Mutations in a minibinder directed at 7-carboxy-7-deazaguanine synthase

The target is bacterial 7-carboxy-7-deazaguanine synthase.

Target sequence: MLITKGDELKIVYPQDGLDPSNFLDLDFEVFSLQPMDNPEYKNNLKQSLHYCRTHPEWRLSLQTHKYLQVP

Starting binder sequence: MEKGKAVYFNLRKNPNDPKHVRFAIFLLDPEDGKPYIIMDASFDKEKAKEILKKLYEKFVKIVKENEEALKTLEESYKKVLKKAEEQ

The two are predicted to dock like this:
Amino acid sequence: MLITKGDELKIVYPQDGLDPSNFLDLDFEVFSLQPMDNPEYKNNLKQSLHYCRTHPEWRLSLQTHKYLQVP
Amino acid sequence: MEKGKAVYFNLRKNPNDPKHVRFAIFLLDPEDGKPYIIMDASFDKEKAKEILKKLYEKFVKIVKENEEALKTLEESYKKVLKKAEEQ
């Protein structure tokens, strides 16, 4: 059996010259944006959230499960 | 695109499923090894080549005015395509 769709395509956002909408023609079930983890993280998160709210094909991807696993 | 940044393809095999591959693309500093596009997928060889070609074409448009980045992109695409055919 040939698999014709990927499970997830995740893009680190933002990146200069990269428009996530240009990747929607790829055969993936899930499209996610992950805010870039650098000193500008708060602004990266704000931009990523805004993009996902205005582009319903995109999900926001965060690493929140680490906080739930803290001893 | 800033000088010294590169876009290149990287192909990893899933050790539990050798017929399938995982893709990563680095848009910024490739020496830190942090990917900027992550694809989690199990593709056969022919589908993998199709997806790689589409990604290559998209990134050519992104870096077309940066000759150094374009060269790096083309070289990495050829390497990954060859690896995909070996499986």
């Amino acid at each position: 059996m040939l698999i014709t769709k990927g499970d997830e395509l995740k893009i680190v956002y933002p990146q200069d010259g990269l428009d996530p909408s240009n990747f929607l023609d790829l055969d993936f079930e899930v499209f996610s944006l992950q805010p870039m983890d650098n000193p500008e993280y708060k602004n990266n998160l704000k931009q990523s959230l805004h993009y996902c709210r205005t582009h319903p094909e995109w999900r926001l991807s965060l690493q929140t499960h680490k906080y739930l696993q803290v001893p | 695109m800033e000088k010294g940044k590169a876009v290149y393809f990287n192909l990893r095999k899933n050790p539990n499923d050798p017929k399938h591959v995982r893709f990563a693309i680095f848009l910024l500093d490739p020496e830190d090894g942090k990917p900027y596009i992550i694809m989690d997928a199990s593709f056969d060889k022919e589908k993998a080549k199709e997806i790689l070609k589409k990604l290559y074409e998209k990134f050519v448009k992104i870096v077309k005015e940066n000759e150094e980045a374009l060269k790096t992109l083309e070289e990495s695409y050829k390497k990954v395509l060859k690896k995909a055919e070996e499986q």

All structures and outcomes below are computed rather than measured, and real binding may differ.

The first variant introduces p.Glu50Asn into the starting binder, and the predicted effect on affinity is strongly beneficial. Neither residue at this helix position keeps a contact with the target, so local contacts do not explain the gain. The binder does shift: Ala41 settles against target Leu9, and Ile38 replaces Tyr36 as the backbone partner of target Val12, changing the register of the paired strands. This variant becomes the current lead.

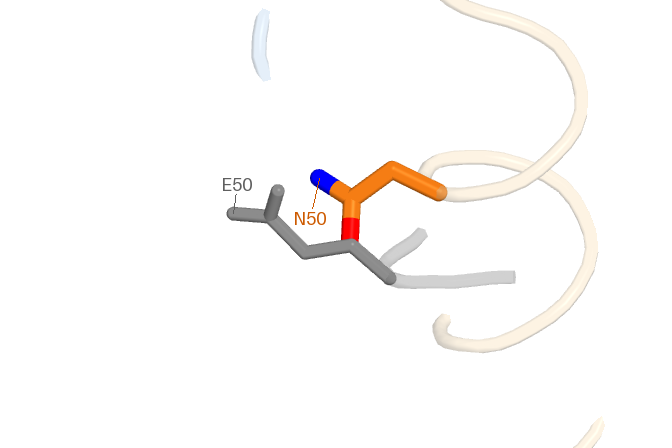
The p.Glu50Asn site, with the old side chain gray and the new one orange; target residues, blue in close-ups, are too distant to appear here. Each close-up shows one of several predicted models, with close polar atoms joined by dashes; only those that persist from model to model count as bonds in the text.

When p.Ile38Leu is introduced into the current lead, predicted binding declines sharply. Ile38, in the binder's third strand, makes backbone hydrogen bonds to target Val12 and Gln15, whereas leucine only grazes target Leu9 and Lys10. Isoleucine branches at its beta carbon and favors extended strands, which may be why its isomer cannot stand in.

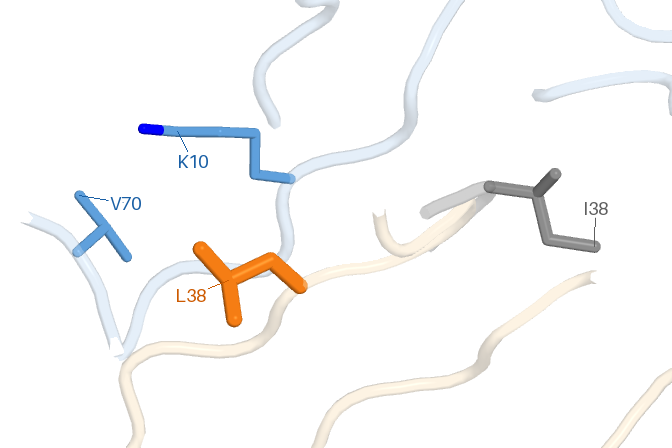
Mutation p.Ile38Leu with target Lys10 and Val70, the old binder overlaid on the new pose.

Swapped in at the same position, p.Ile38Gln greatly impairs modelled binding. Glutamine merely brushes target Lys10 and Ile11, the binder moves, and its Asp40 loses backbone pairing with target Lys10. This again suggests that isoleucine helps hold the strand in place.

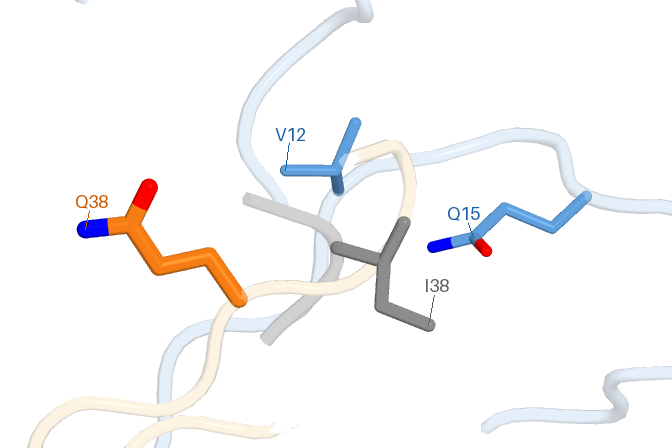
Mutation p.Ile38Gln with target Val12 and Gln15.

The expected effect on affinity of p.Ala41Asn, p.Lys58Met, p.Phe59His and p.Ile62Lys together is strongly detrimental. Strand position 41 gives up target Leu9 and Phe28. In the helix, Met58 still touches target Phe23 but cannot keep the salt bridge to target Asp25, His59 loses the contact with Phe23, and position 62 remains peripheral. Lost nonpolar packing is a plausible cause, though no single mutation can be blamed.

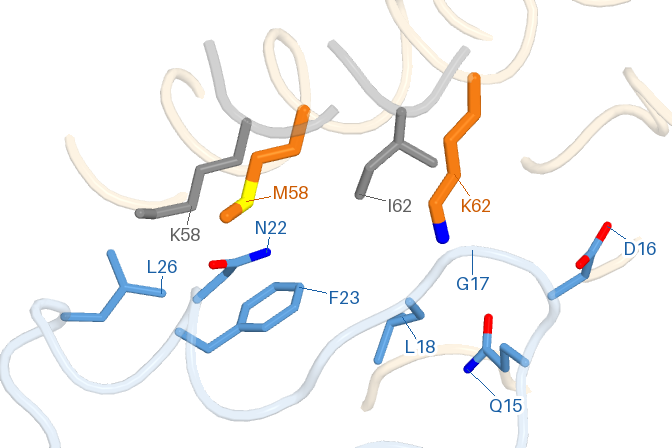
Mutations p.Lys58Met and p.Ile62Lys with target residues including Asp16, Leu18, Phe23 and Leu26.

When p.Ile38Lys, p.Ala41Pro, p.Phe43Asp and p.Ile62Lys enter the current lead, predicted binding falls steeply. The variant cannot be placed reliably on the target, so its contacts are unknown. Proline removes a backbone hydrogen bond donor from the strand, and aspartate puts negative charge where binder Phe43 lay against target Asp7 and Phe28; either could contribute.

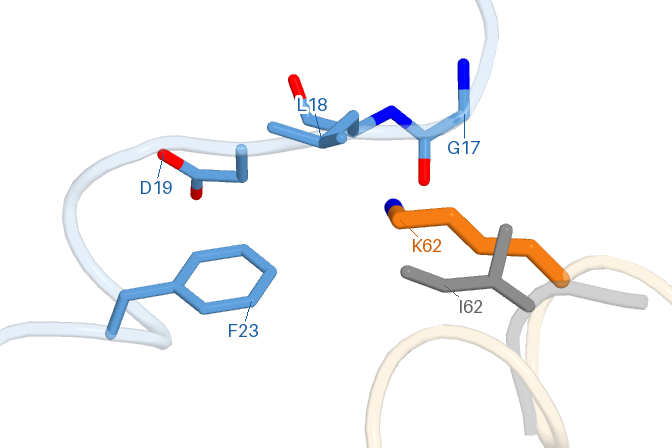
Mutation p.Ile62Lys, overlaid on the earlier design's pose, with target Gly17, Leu18, Asp19 and Phe23.

Placed at the binder's amino terminus, p.Met1Ala severely weakens predicted binding. Methionine only skims target Asp16, and alanine has no lasting contact. The binder shifts, but so small a local change does not explain the loss.

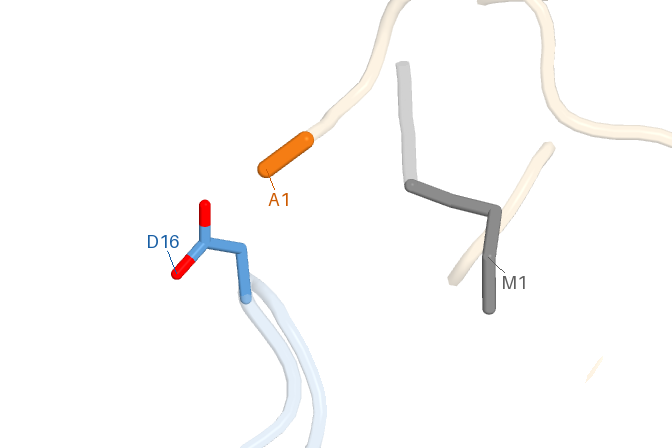
Mutation p.Met1Ala with target Asp16, the old binder overlaid on the new pose.

For p.Tyr36Gln, in the third strand, the computed effect on affinity is beneficial. Tyrosine has no stable partner in the current lead, and glutamine just reaches target Met36. The new interactions arise elsewhere, as binder Asn10 and Arg12 form hydrogen bonds with target Tyr67, so the benefit appears indirect. This variant becomes the current lead.

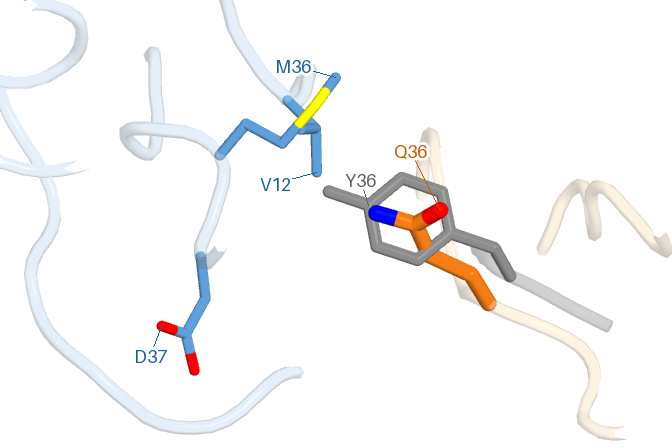
Mutation p.Tyr36Gln with target Val12, Met36 and Asp37.

When p.Ile37Trp is introduced next door, modelled binding drops sharply. Isoleucine rests against target His65, Tyr67 and Leu68, while tryptophan lies against target Lys10, Val12 and Gln34, and the new hydrogen bonds to Tyr67 disappear. The indole ring probably fits poorly in the space that isoleucine occupies.

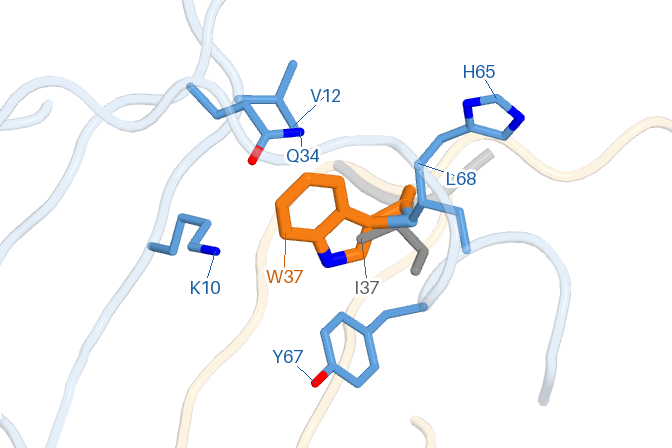
Mutation p.Ile37Trp with target Lys10, Val12, Gln34, His65, Tyr67 and Leu68.

Swapped in together, p.Arg12Asp, p.Asn14Asp, p.His20Lys and p.Asp40Glu leave predicted binding about the same and are not retained. Binder Lys20 forms a salt bridge with target Asp7 where histidine made a hydrogen bond, Glu40 preserves backbone pairing with target Lys10, and position 14 stays out of contact. Binder positions 10 and 12 let go of target Tyr67, so those contacts seem either dispensable or offset by the gains.

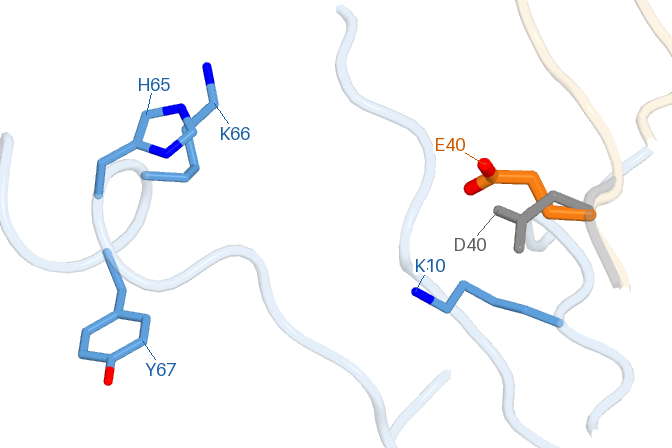
Mutation p.Asp40Glu with target Lys10, His65, Lys66 and Tyr67.

The predicted effect of p.Ala41Arg on affinity is highly unfavorable. Alanine sits against target Leu9 and Phe28; arginine keeps Phe28 but leaves Leu9, reaching target Gly6 and the Asp27 backbone. The strand slips back to its starting register, with binder Gln36 opposite target Val12. A long, charged side chain seems ill suited to this nonpolar site.

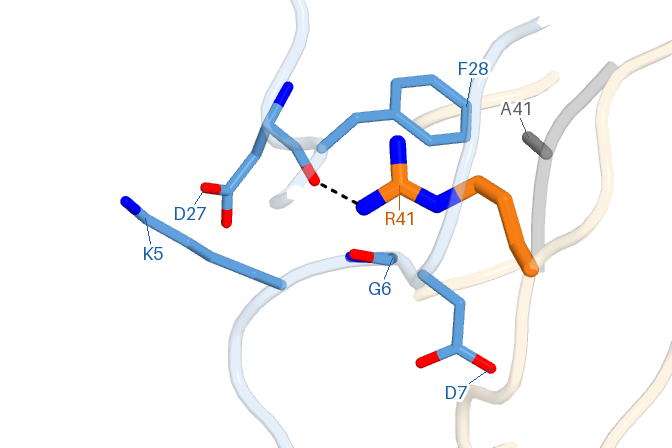
Mutation p.Ala41Arg with target residues including Gly6, Asp27 and Phe28, the old binder overlaid on the new pose.

When p.Arg12Val, p.Phe26Ile, p.Asp40Tyr and p.Ala41Ile are combined, binding is expected to decline greatly. Binder positions 12 and 26 lose target Tyr67, and Ile41 touches target Phe28 but no longer Leu9. Binder Tyr40 keeps its backbone pairing and, like Val12, meets target Leu68. The new packing apparently fails to compensate, although the individual effects cannot be separated.

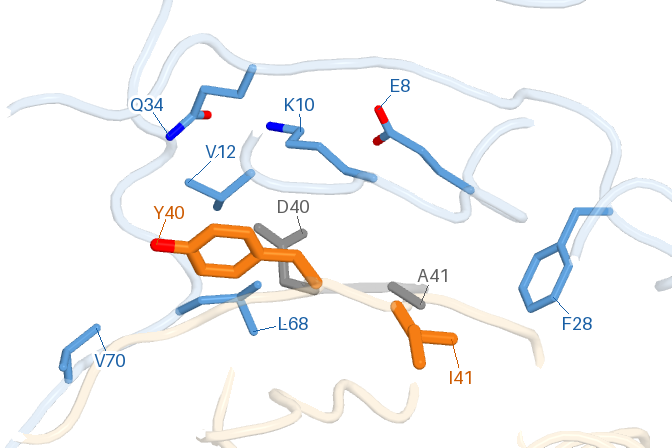
Mutations p.Asp40Tyr and p.Ala41Ile with target residues including Lys10, Val12, Phe28 and Leu68.

Introduced alone, p.Asp40Tyr greatly impairs predicted binding. Aspartate pairs with the backbone of target Lys10 and hydrogen bonds to target His65. Tyrosine pairs with target Glu8 instead, as the strand returns to its starting register. An acidic side chain beside the positive Lys10 may help set the alignment.

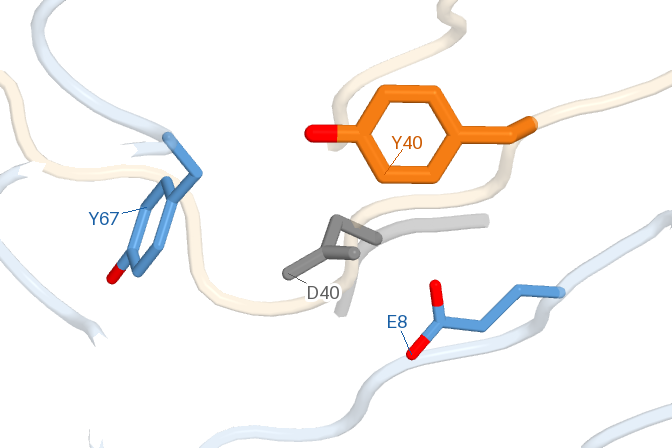
Mutation p.Asp40Tyr with target Glu8 and Tyr67, the old binder overlaid on the new pose.

The modelled effect of p.Ile62Pro on affinity is strongly detrimental. Isoleucine leans on target Gly17 and Leu18, whereas proline holds no contact, and binder Arg12 also loses target Tyr67. Besides removing packing, proline may distort the helix, since it lacks the amide hydrogen that helical bonding uses.

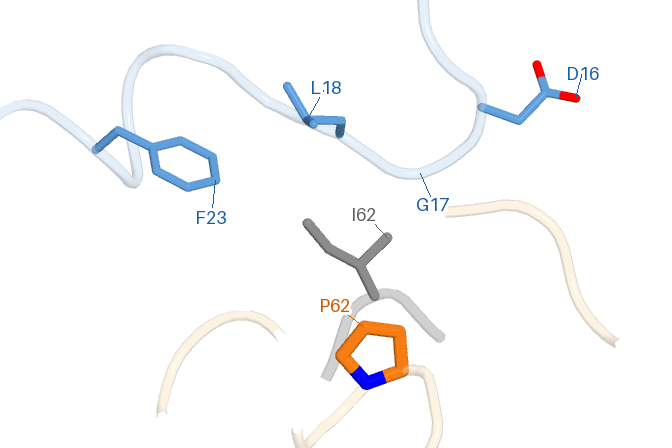
Mutation p.Ile62Pro with target Asp16, Gly17, Leu18 and Phe23.

When p.His20Val, p.Phe23Gln, p.Ile37Ala and p.Ala41Met are made in the current lead, computed binding deteriorates greatly. Binder Val20 loses the hydrogen bond to target Asp7, Gln23 loses a marginal contact with target Tyr67, and Ala37 no longer reaches target His65, Tyr67 or Leu68. Binder Met41 retains target Leu9 and Phe28, but the pose changes and the cause cannot be narrowed to one mutation.

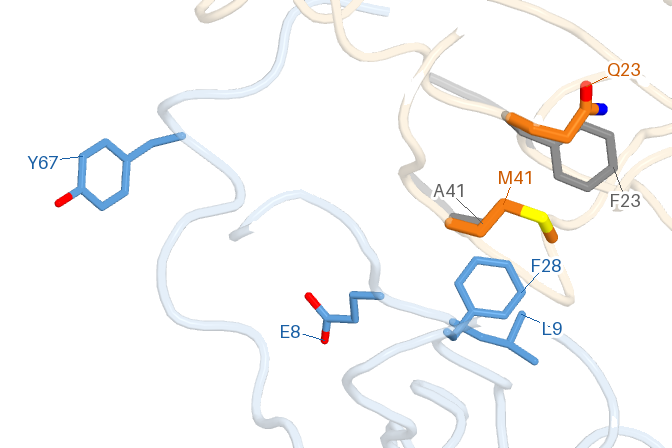
Mutations p.Ala41Met and p.Phe23Gln with target Glu8, Leu9, Phe28 and Tyr67.

Swapped in as a group, p.His20Arg, p.Phe23His, p.Lys58Arg and p.Phe59Val severely impair predicted binding. Binder Arg20 gains a salt bridge to target Asp7, and Arg58 reproduces most of the lysine's interactions. However, Val59 loses target Phe23 and binder His23 loses a light touch on target Tyr67. The missing aromatic packing may outweigh the favorable charge pairing.

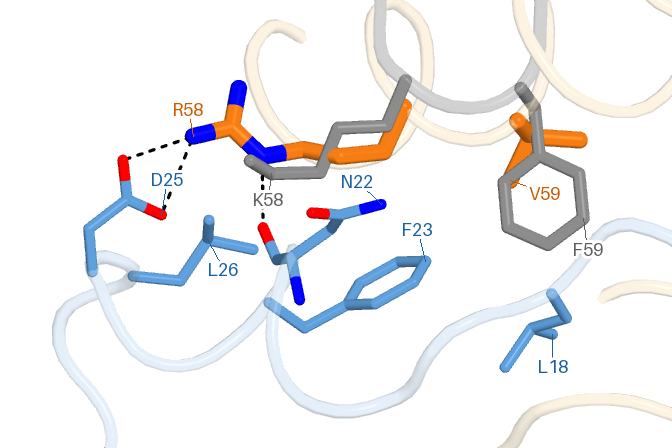
Mutations p.Lys58Arg and p.Phe59Val with target Leu18, Asn22, Phe23, Asp25 and Leu26.

For p.Ile37Leu, the expected effect on affinity is detrimental, though less so than with tryptophan. Leucine gives up target His65, Tyr67 and Leu68 for a glancing contact with target Val12. As size and hydrophobicity hardly change, isoleucine's shape or strand preference probably matters.

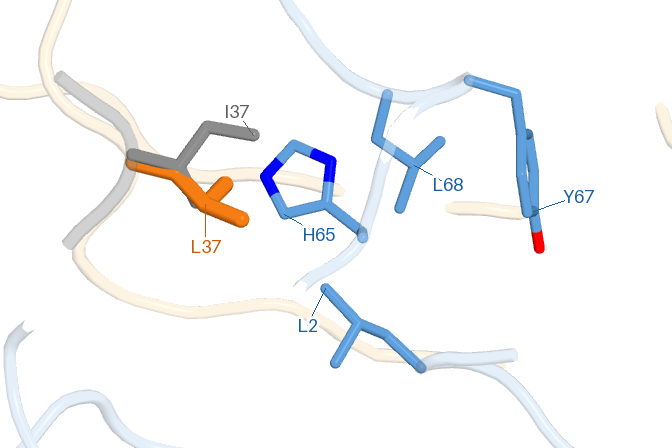
Mutation p.Ile37Leu with target Leu2, His65, Tyr67 and Leu68.

When p.Met39Leu, p.Asp40Glu, p.Ser42Lys and p.Phe59Tyr are introduced together, predicted binding improves. Binder Leu39 keeps target Leu9 and Ile11 while releasing target Phe23. Binder Glu40 trades target His65 for a salt bridge with target Lys10, and Lys42 adds a hydrogen bond to the backbone of target Thr4, both preserving their strand pairing. Binder Tyr59 stays against target Phe23 and gains a hydrogen bond to target Gln15. Polar bonds added to largely intact packing may explain the gain, which comes despite lost bonds to target Tyr67, but no mutation can be credited alone. All four pass into the current lead.

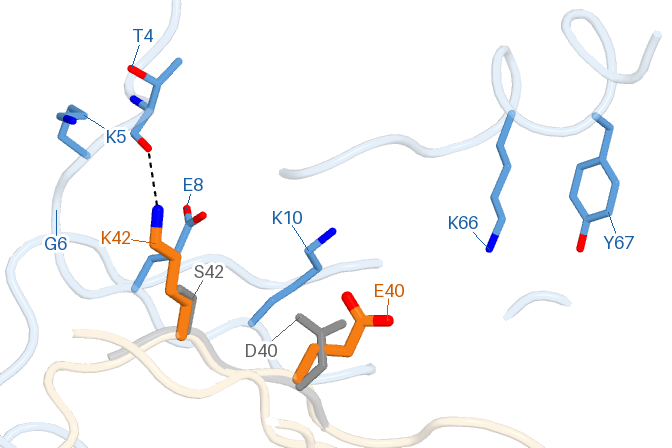
Mutations p.Asp40Glu and p.Ser42Lys with target residues including Thr4, Glu8 and Lys10.

Swapped into this lead, p.Lys54Leu does not appreciably alter modelled binding and is set aside. Both side chains reach from the helix to target Leu26, suggesting that lysine contributes through its hydrocarbon stem rather than its charge.

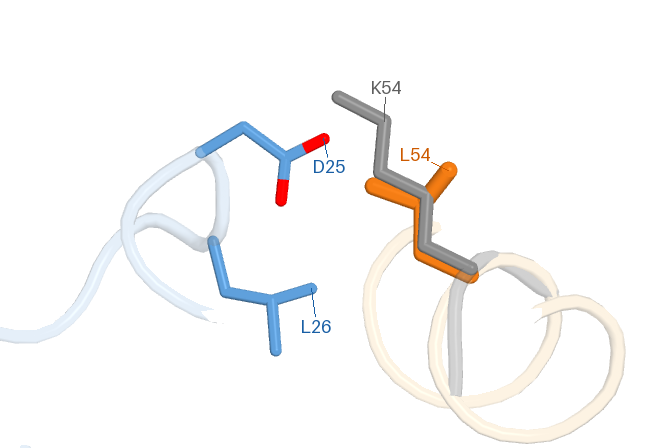
Mutation p.Lys54Leu with target Asp25 and Leu26.

From p.Lys54His, essentially no effect on affinity is expected, and the current lead stands. Histidine also rests on target Leu26, while binder Ile62 picks up target Phe23. Quite different side chains appear able to supply the Leu26 contact.

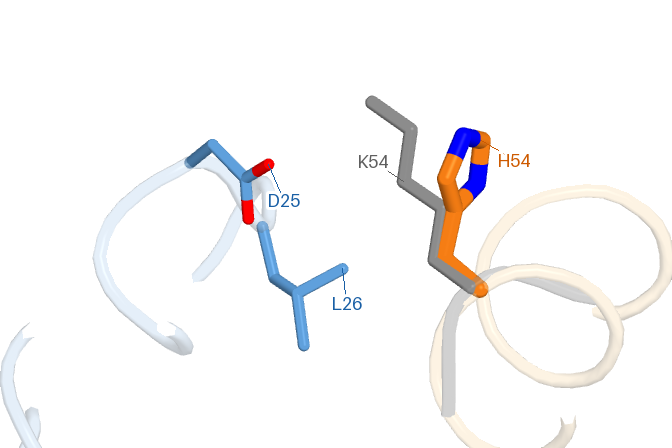
Mutation p.Lys54His with target Asp25 and Leu26.

The best design overall carries p.Tyr36Gln, p.Met39Leu, p.Asp40Glu, p.Ser42Lys, p.Glu50Asn and p.Phe59Tyr. Its interface is modelled with confidence, and it is predicted to bind far better than the starting binder.

Final binder sequence: MEKGKAVYFNLRKNPNDPKHVRFAIFLLDPEDGKPQIILEAKFDKEKAKNILKKLYEKYVKIVKENEEALKTLEESYKKVLKKAEEQ

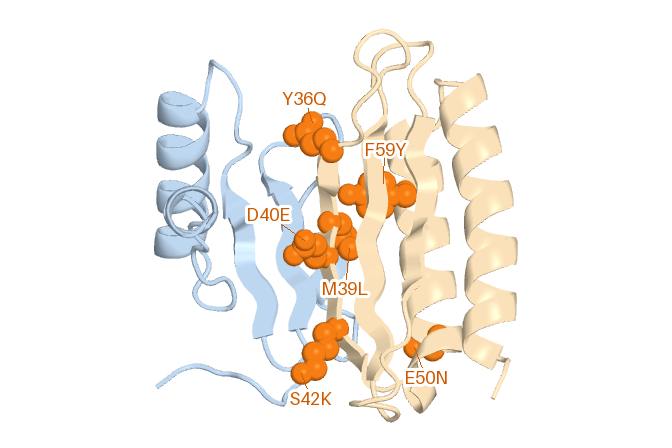
The whole final complex, with the target pale blue, the binder pale orange and side chains that differ from the start as orange spheres.

Against this target, the predictions favor a binder strand whose positions 38, 40 and 42 pair with the backbones of target Val12, Lys10 and Glu8, respectively. They prefer isoleucine at 37 and 38, an acidic residue at 40 and alanine at 41, with nonpolar residues at 39, 41 and 43 covering target Leu9, Ile11 and Phe28.

In the favored helix, Ile51, Leu55, an aromatic ring at 59 and Ile62 cover the nonpolar surface formed by target Phe28, Leu26, Phe23 and Leu18. Binder Lys47 meets target Asp7 and Asp27, and binder Lys58 meets target Asp25. Position 54 accepts lysine, leucine or histidine, while Asn50 and Gln36 seem to help indirectly.

The predictions disfavor even leucine at 37 or 38, tyrosine at 40, arginine at 41 and proline at 62. Other replacements at 41, and histidine or valine at 59, also fare badly, though they are seen only in combinations. Hydrogen bonds to target Tyr67 appear expendable, and new polar contacts look most useful when strand register and nonpolar packing are preserved.